# Nanobody design against a Bacteroidales nucleotidyltransferase domain

The target is a nucleotidyltransferase domain-containing protein from Bacteroidales, and the sequence used here may be just one domain of it.

Target sequence: MIADGIDLILRKAAPRKGRAILFGSRARGDARSDSDWDVLILLDKERITDADMDEISYPIRALGWQMDKMINPIMFTTKEWDAKSFTPFYKNVMEEGVAL

The site centres on the helical stretch from target D50 to Q66, with the strand from P73 to F76 and the helix residue F89 to one side. The binder is a 126-residue nanobody (VHH), numbered sequentially along the chain rather than by an antibody scheme.

Starting design: QVQLVESGGGLVQAGDSLRLSCAASGRSPHGNLQAWFRQAPGKEREFVAAIMHFKNNGYYADSVRGRFTISKDNAKNTVNLRMNSLKSEDTAIYYCAALEQIMQMIATNQGYHEYWGQGTQVTVSS

Modelled complex:
């Protein structure tokens, strides 16, 4: 299951410092069978590094390919994400998002 | 720009082995997810294998797991696919791909650059 695979990747790469939020049509419940899986990854650290991409974002995308699914991970630190709180995107994700 | 060039394709018999190689021309795509895909006649392109920049472990489609091995040679800037125990079902055009993630992201569309080779034919006769 996609959620279990993402959780496993996060627990290995960022134990206690990472969380994932499903958003978009899959979170709203109006997705088509071929709709993307849009996933927000929030890390409790100062900045995103190349190692984070290799340990989290790329493995999640590769997991999608293995499952014949389009998974789109978007990764921010919690601070970077909270700085977007004035945007419609932030408000939509925080209202409709589903914690994984 | 990055151009990817595949080599190593050919005609073989079932049970044989082949090694595909993918070399970058021009700028090397560092920090990327690199992969092999394949497309058989009349079918959609399908995932075969992928490898991460900093990790030596590969990801594989179920149909090739245990038979194919993806590896990366950072010194030569190549990504290789060793294909063992080939079956007629493995007949396809094999494409090398690289995904280079863009850190400036639009909220609903995770940006990345896709680079694709022109493909190399692998034909497995019974």

All structures and binding effects here are computed, and none is measured in an experiment.

In the starting model, binder L33, A35, F37, F47, A50 and L99 surround target W65. CDR2 lies along the helical stretch, while CDR3 reaches toward target I74 and F89. Each mutant is made from the best design so far and compared with it.

## CDR2 and CDR3 along the helix

When L99P/A107P/Q110N is introduced, the complex with the target is predicted to be weaker. All three changes are in CDR3, where L99 packs on target R61 and W65, A107 grazes target F89, and Q110 rests on target I74. The mutant cannot be placed reliably on the target. Two prolines may distort the loop, but their effects cannot be separated from that of shortening residue 110.

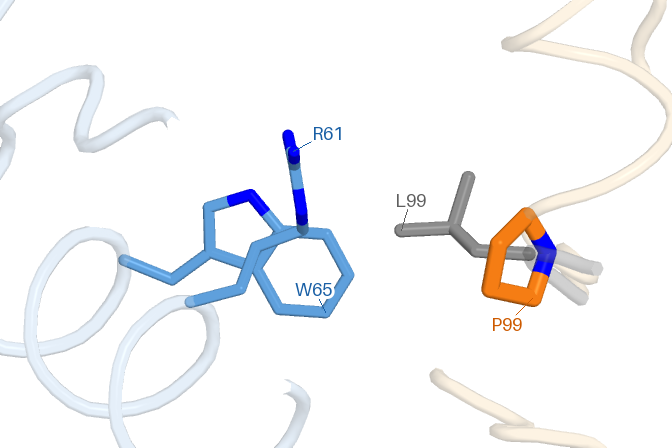
L99P beside target R61 and W65, with the mutant laid onto the earlier pose; in the close-ups the old side chain is gray, the new one orange and target residues blue. Each close-up shows one of several predicted models, with close polar atoms joined by dashes; the discussion ignores those that don't recur across predictions.

Mutant K55R/Y59E/L99S is predicted to be affinity-lowering, and its binding position is uncertain. In CDR2, the original K55 only brushes target D54 and E55, whereas Y59 packs on target P59, A62 and Q66. Replacing Y59 and L99 with smaller, polar residues plausibly removes useful nonpolar surface. The starting design is kept.

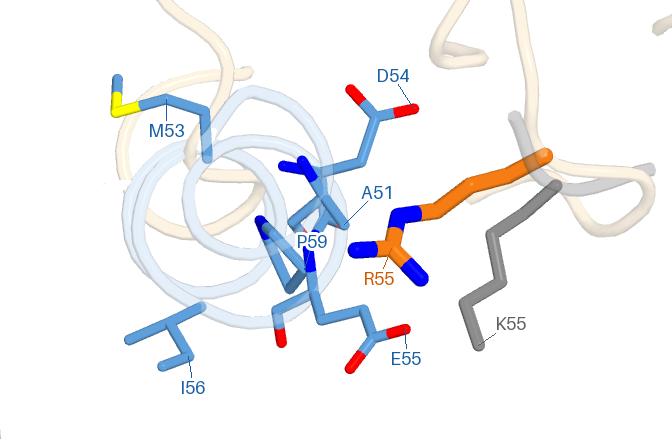
K55R with target A51, M53, D54, E55, I56 and P59, the mutant laid onto the earlier pose.

With M52L/M103P/T108P included, the binder is expected to outbind the best design so far. In CDR2, L52 covers target Y58 and P59 as methionine did. In CDR3, P103 gives up the methionine's contacts with target I48 and M53, and P108 lightly touches target F76 where threonine lay against F89.

The pose also shifts. Binder N32 gains a hydrogen bond to target D54 and packing on Y58, and binder L33 now reaches target A62. Binder G31 loses its backbone hydrogen bond to target Y58, and binder F54 loses both its backbone bond to target D54 and its packing on D50. The gain may come from this reseating or from a stiffer CDR3, and no single change can take the credit. All three are carried forward.

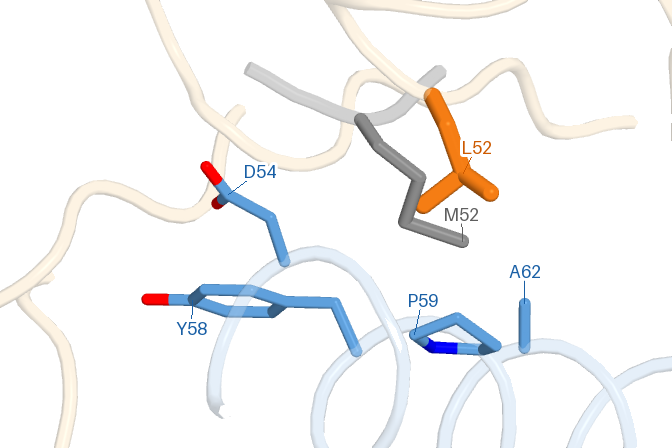
M52L with target D54, Y58, P59 and A62.

## Around target D54 and Y58

With N32G/L33Q/Y112P introduced, the binder's predicted affinity falls sharply. All three original residues touch target Y58. In addition, N32 hydrogen-bonds to target D54, L33 packs on target A62 and W65, and Y112 in CDR3 both packs on and hydrogen-bonds to target R61. No dependable pose emerges, possibly because so much of the cover around Y58 is altered at once.

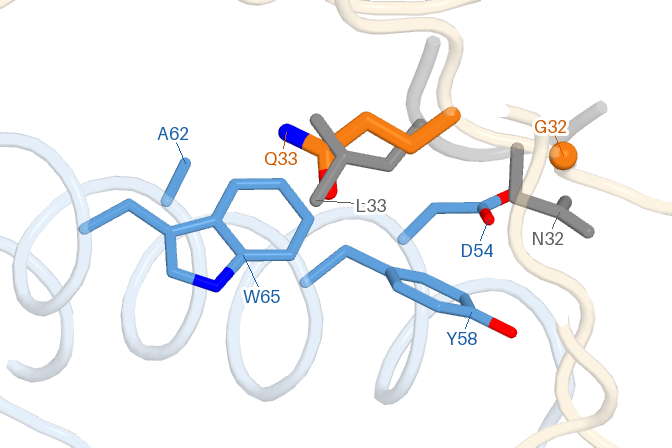
L33Q and N32G with target D54, Y58, A62 and W65, the mutant laid onto the earlier pose.

There is reason to expect that N32R makes binding to the target stronger. This CDR1 position keeps its packing on target Y58, and its hydrogen bond to target D54 becomes a salt bridge. Arginine probably suits the spot because it offers a positive charge to the carboxylate and a long side chain to lie against the ring. R32 is carried forward.

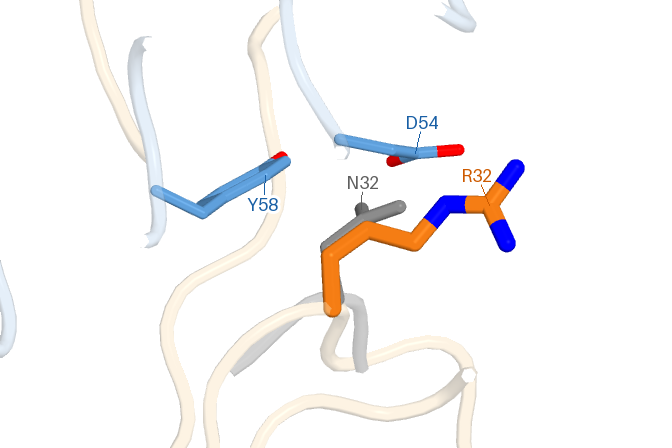
N32R with target D54 and Y58.

Relative to the best design so far, Q101P is predicted to bind about the same. Q101 in CDR3 packs on target M53 and makes a backbone hydrogen bond to target Y58, while proline only skims Y58. Either those contacts contribute little or a more rigid loop offsets their loss. Q101 is kept.

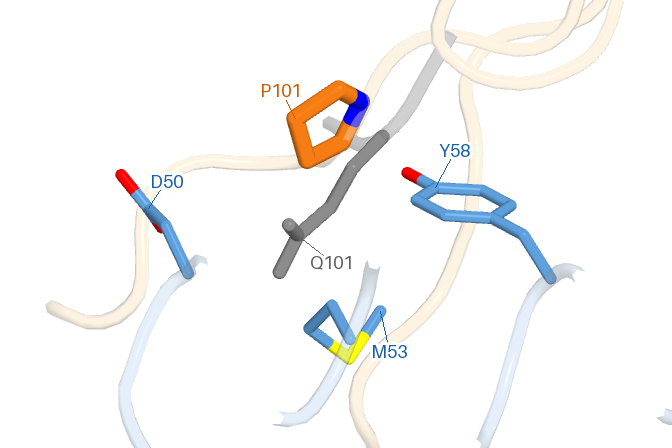
Q101P with target D50, M53 and Y58.

## The helix face around target A62 and W65

When L33I is introduced, the modelled complex is weaker. Leucine at this CDR1 position touches target Y58, R61, A62 and W65, and isoleucine keeps all of these except A62. The two residues are equal in size and similarly hydrophobic, so the cost probably comes from shape, since isoleucine branches closer to the backbone.

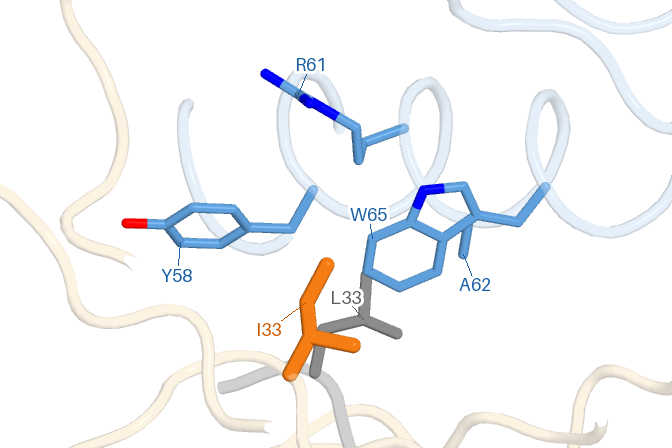
L33I with target Y58, R61, A62 and W65.

Mutant Y59H is predicted to be strongly affinity-lowering. In the best design so far, binder Y59 lies across target A62, L63 and Q66. With histidine, the model finds no convincing placement. A smaller, more polar ring is likely a poor cover for this largely nonpolar patch.

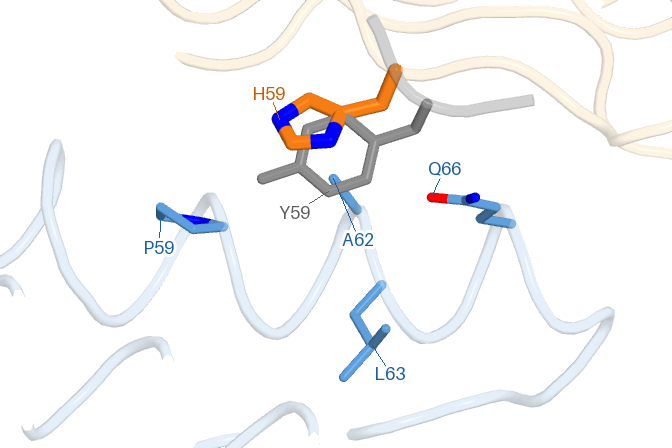
Y59H with target P59, A62, L63 and Q66.

As long as A35Y is included, the binder is expected to fall far short of the best design so far. A35 in CDR1 sets its methyl group against target W65, and the tyrosine mutant has no well-defined pose. The likely explanation is crowding, with the new ring claiming space that the tryptophan needs.

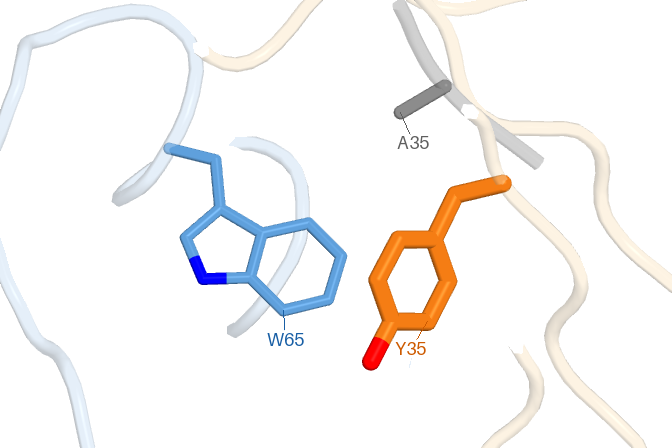
A35Y with target W65.

With L33F/F54L/L99M introduced, computed affinity drops steeply. F33 still touches target Y58 and W65 but loses R61 and A62, and M99 keeps target W65 but also loses R61. Elsewhere, binder R32 and L52 come away from target Y58, and binder Y59 from target L63.

Some contacts are gained. L54 in CDR2 adds packing on target D50 and A51 and a backbone hydrogen bond to target D54, and binder P108 meets target F23. These peripheral additions apparently cannot make up for looser packing at the centre, though the three changes are not tested separately.

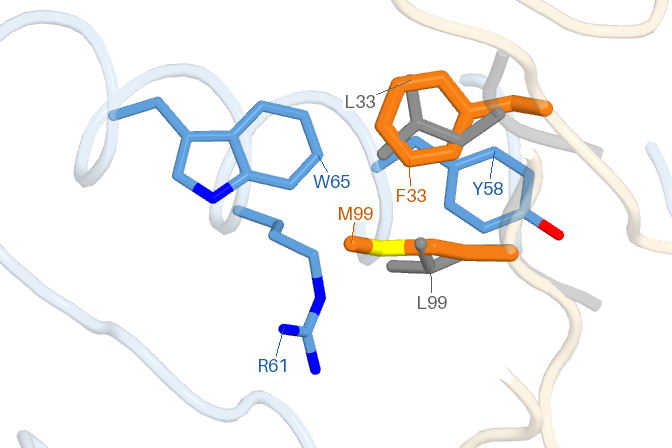
L33F and L99M with target Y58, R61 and W65, the old binder laid onto the new pose.

There is reason to expect that L33D makes binding much weaker. The leucine fills the space among target Y58, R61, A62 and W65, and with aspartate the binder no longer settles into a clear position. Although target R61 is close by, burying a short, charged side chain between aromatic rings probably costs more than any attraction returns.

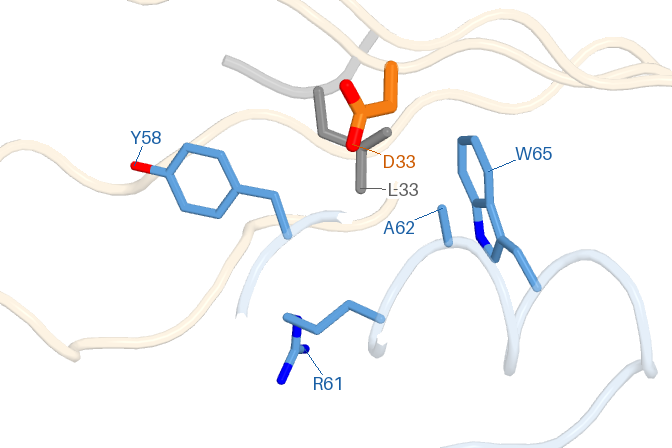
L33D with target Y58, R61, A62 and W65.

Relative to the best design so far, L52V/Y59E/L99R is predicted to bind far worse, with no trustworthy pose. Valine shortens the side chain that covers target Y58 and P59. Glutamate replaces the ring on target A62, L63 and Q66, and arginine brings a positive charge to a position that packs on target R61 and W65. Any of these could contribute.

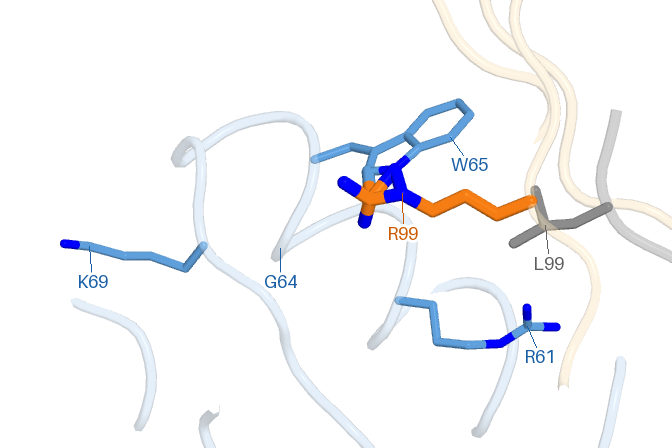
L99R with target R61, G64, W65 and K69.

When L33I/L52F/Q101R is introduced, the complex is predicted to be much weaker, and its geometry is unresolved. L33I already carries a penalty alone, so the larger loss here suggests a further cost from the other changes. Phenylalanine may crowd target Y58 and P59, or arginine may fit poorly where Q101 meets target M53 and Y58.

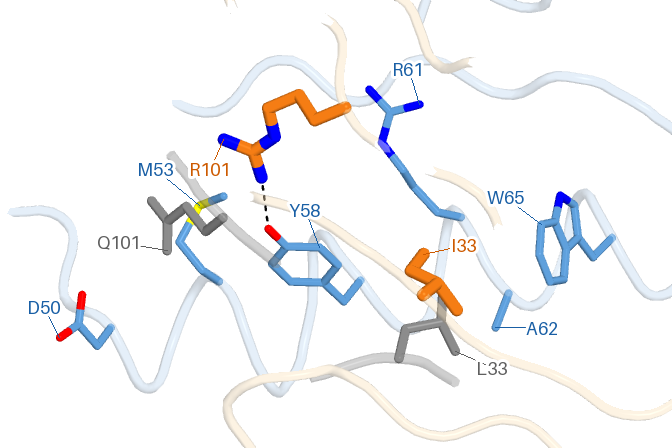
L33I and Q101R with target D50, M53, Y58, R61, A62 and W65.

## The CDR2 tip and the CDR3 flank

Mutant F54G is predicted to be affinity-preserving. In the best design so far, binder F54 packs only on target D54, and glycine makes no lasting contact. An aromatic ring resting on an acidic residue at the rim seems to add little. With nothing gained by its removal, F54 stays.

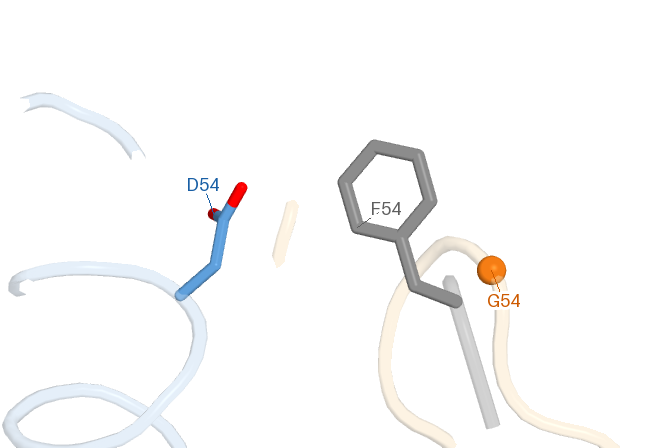
F54G with target D54.

With A107R included, the binder is expected to outbind the best design so far. Neither alanine nor arginine at this CDR3 position stays in contact with the target, although binder Q104 gains packing on target F76. The effect may be indirect, through loop shape or overall charge, and the contacts do not settle it. R107 is carried forward.

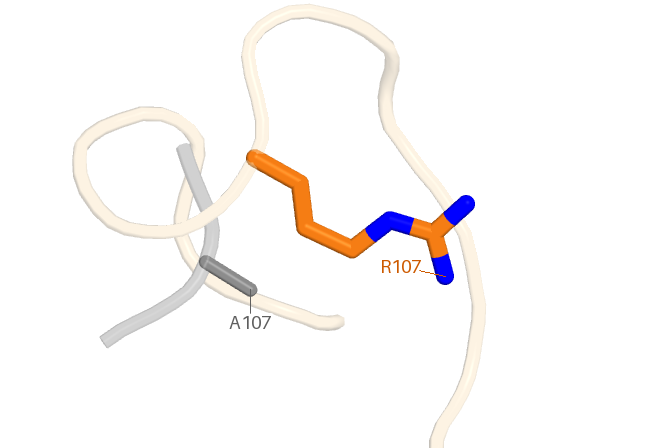
A107R, with no target residue close enough to be drawn.

## Around target R61 and the neighbouring helix surface

With Y59R/P108I/E114D introduced, predicted affinity falls a long way, and the binder cannot be positioned with confidence. Arginine takes away the ring that covers target A62, L63 and Q66. In CDR3, isoleucine replaces a proline that just reaches target F76, and aspartate shortens the side chain forming a salt bridge with target R61. The loss agrees with the Y59H result but cannot be assigned to position 59 alone.

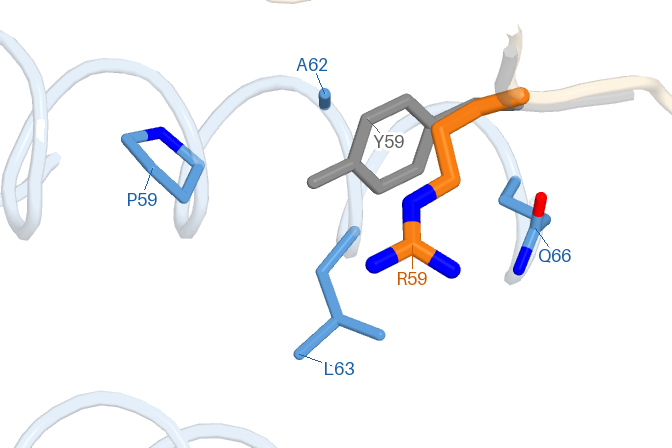
Y59R with target P59, A62, L63 and Q66, the mutant laid onto the earlier pose.

There is reason to expect that R32N/Y59P/Y112K makes binding far weaker. Asparagine gives up the charge that pairs with target D54, and proline removes the ring at binder position 59. Lysine replaces Y112, which hydrogen-bonds to target S57 and packs on Y58 and R61, and it may be repelled by that arginine. With all three altered, no reliable pose is found.

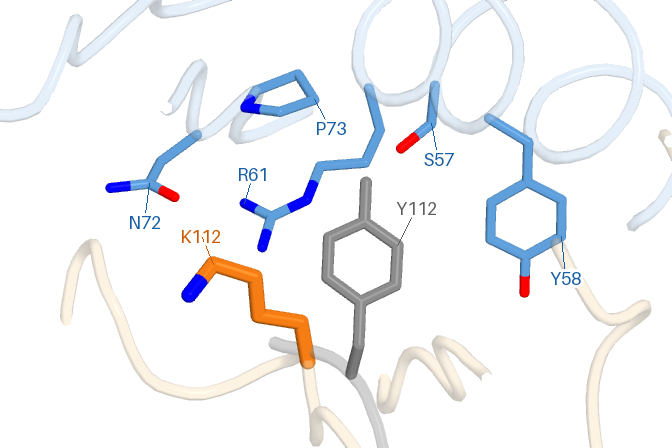
Y112K with target S57, Y58, R61, N72 and P73.

Relative to the best design so far, K55H/E100D/E114Y is predicted to bind worse. H55 removes a positive charge from near target K12 and makes no persistent contact, while D100 in CDR3 grazes target Y58 just as glutamate did. Y114 exchanges the salt bridge with target R61 for packing on W65, and binder Q104 leaves target F76. The lost contacts plausibly outweigh the new packing and the eased repulsion, so these changes are not kept.

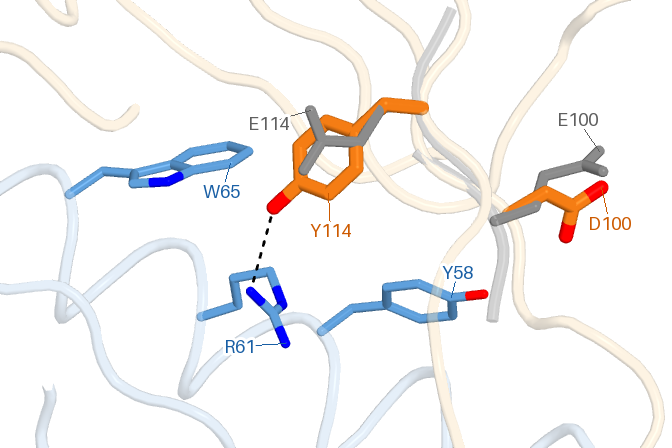
E114Y and E100D with target Y58, R61 and W65.

## The overall best design and the target's preferences

The overall best design carries N32R/M52L/M103P/A107R/T108P. It is predicted to bind far better than the starting design, and its interface is modelled with confidence.

Final design: QVQLVESGGGLVQAGDSLRLSCAASGRSPHGRLQAWFRQAPGKEREFVAAILHFKNNGYYADSVRGRFTISKDNAKNTVNLRMNSLKSEDTAIYYCAALEQIPQMIRPNQGYHEYWGQGTQVTVSS

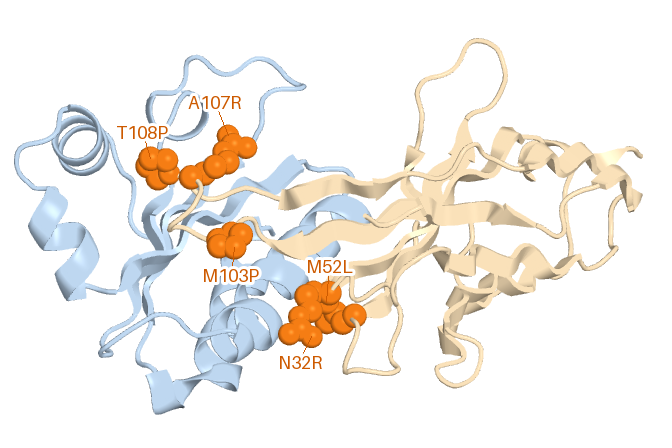
The whole final complex, with the target pale blue, the binder pale orange and side chains that differ from the start shown as orange spheres.

The predictions favor close, mostly nonpolar packing on the helix face formed by target Y58, R61, A62 and W65. The clearest preferences are leucine at binder 33, a small residue at 35 and tyrosine at 59, each supported by single changes. Binder F37, F47, A50 and L99 complete the pocket for target W65, while binder L52 and Y112 cover target Y58. Positions 52, 99 and 112 are changed only in combinations, and the other pocket residues are untested, so their requirements are less certain.

Around this core, the predictions favor complementary charges: arginine at binder 32 for target D54 and, more tentatively, glutamate at 114 for target R61. In CDR3, P103 and P108 arrive together with L52 in a favorable mutant, and R107 helps without steady contact. Binder positions 54 and 101 tolerate the replacements tried alone.

The models argue against charge or an altered shape at binder 33, bulk at 35, and loss of the tyrosine ring at 59. They also discourage trading central packing for extra contacts at the rim.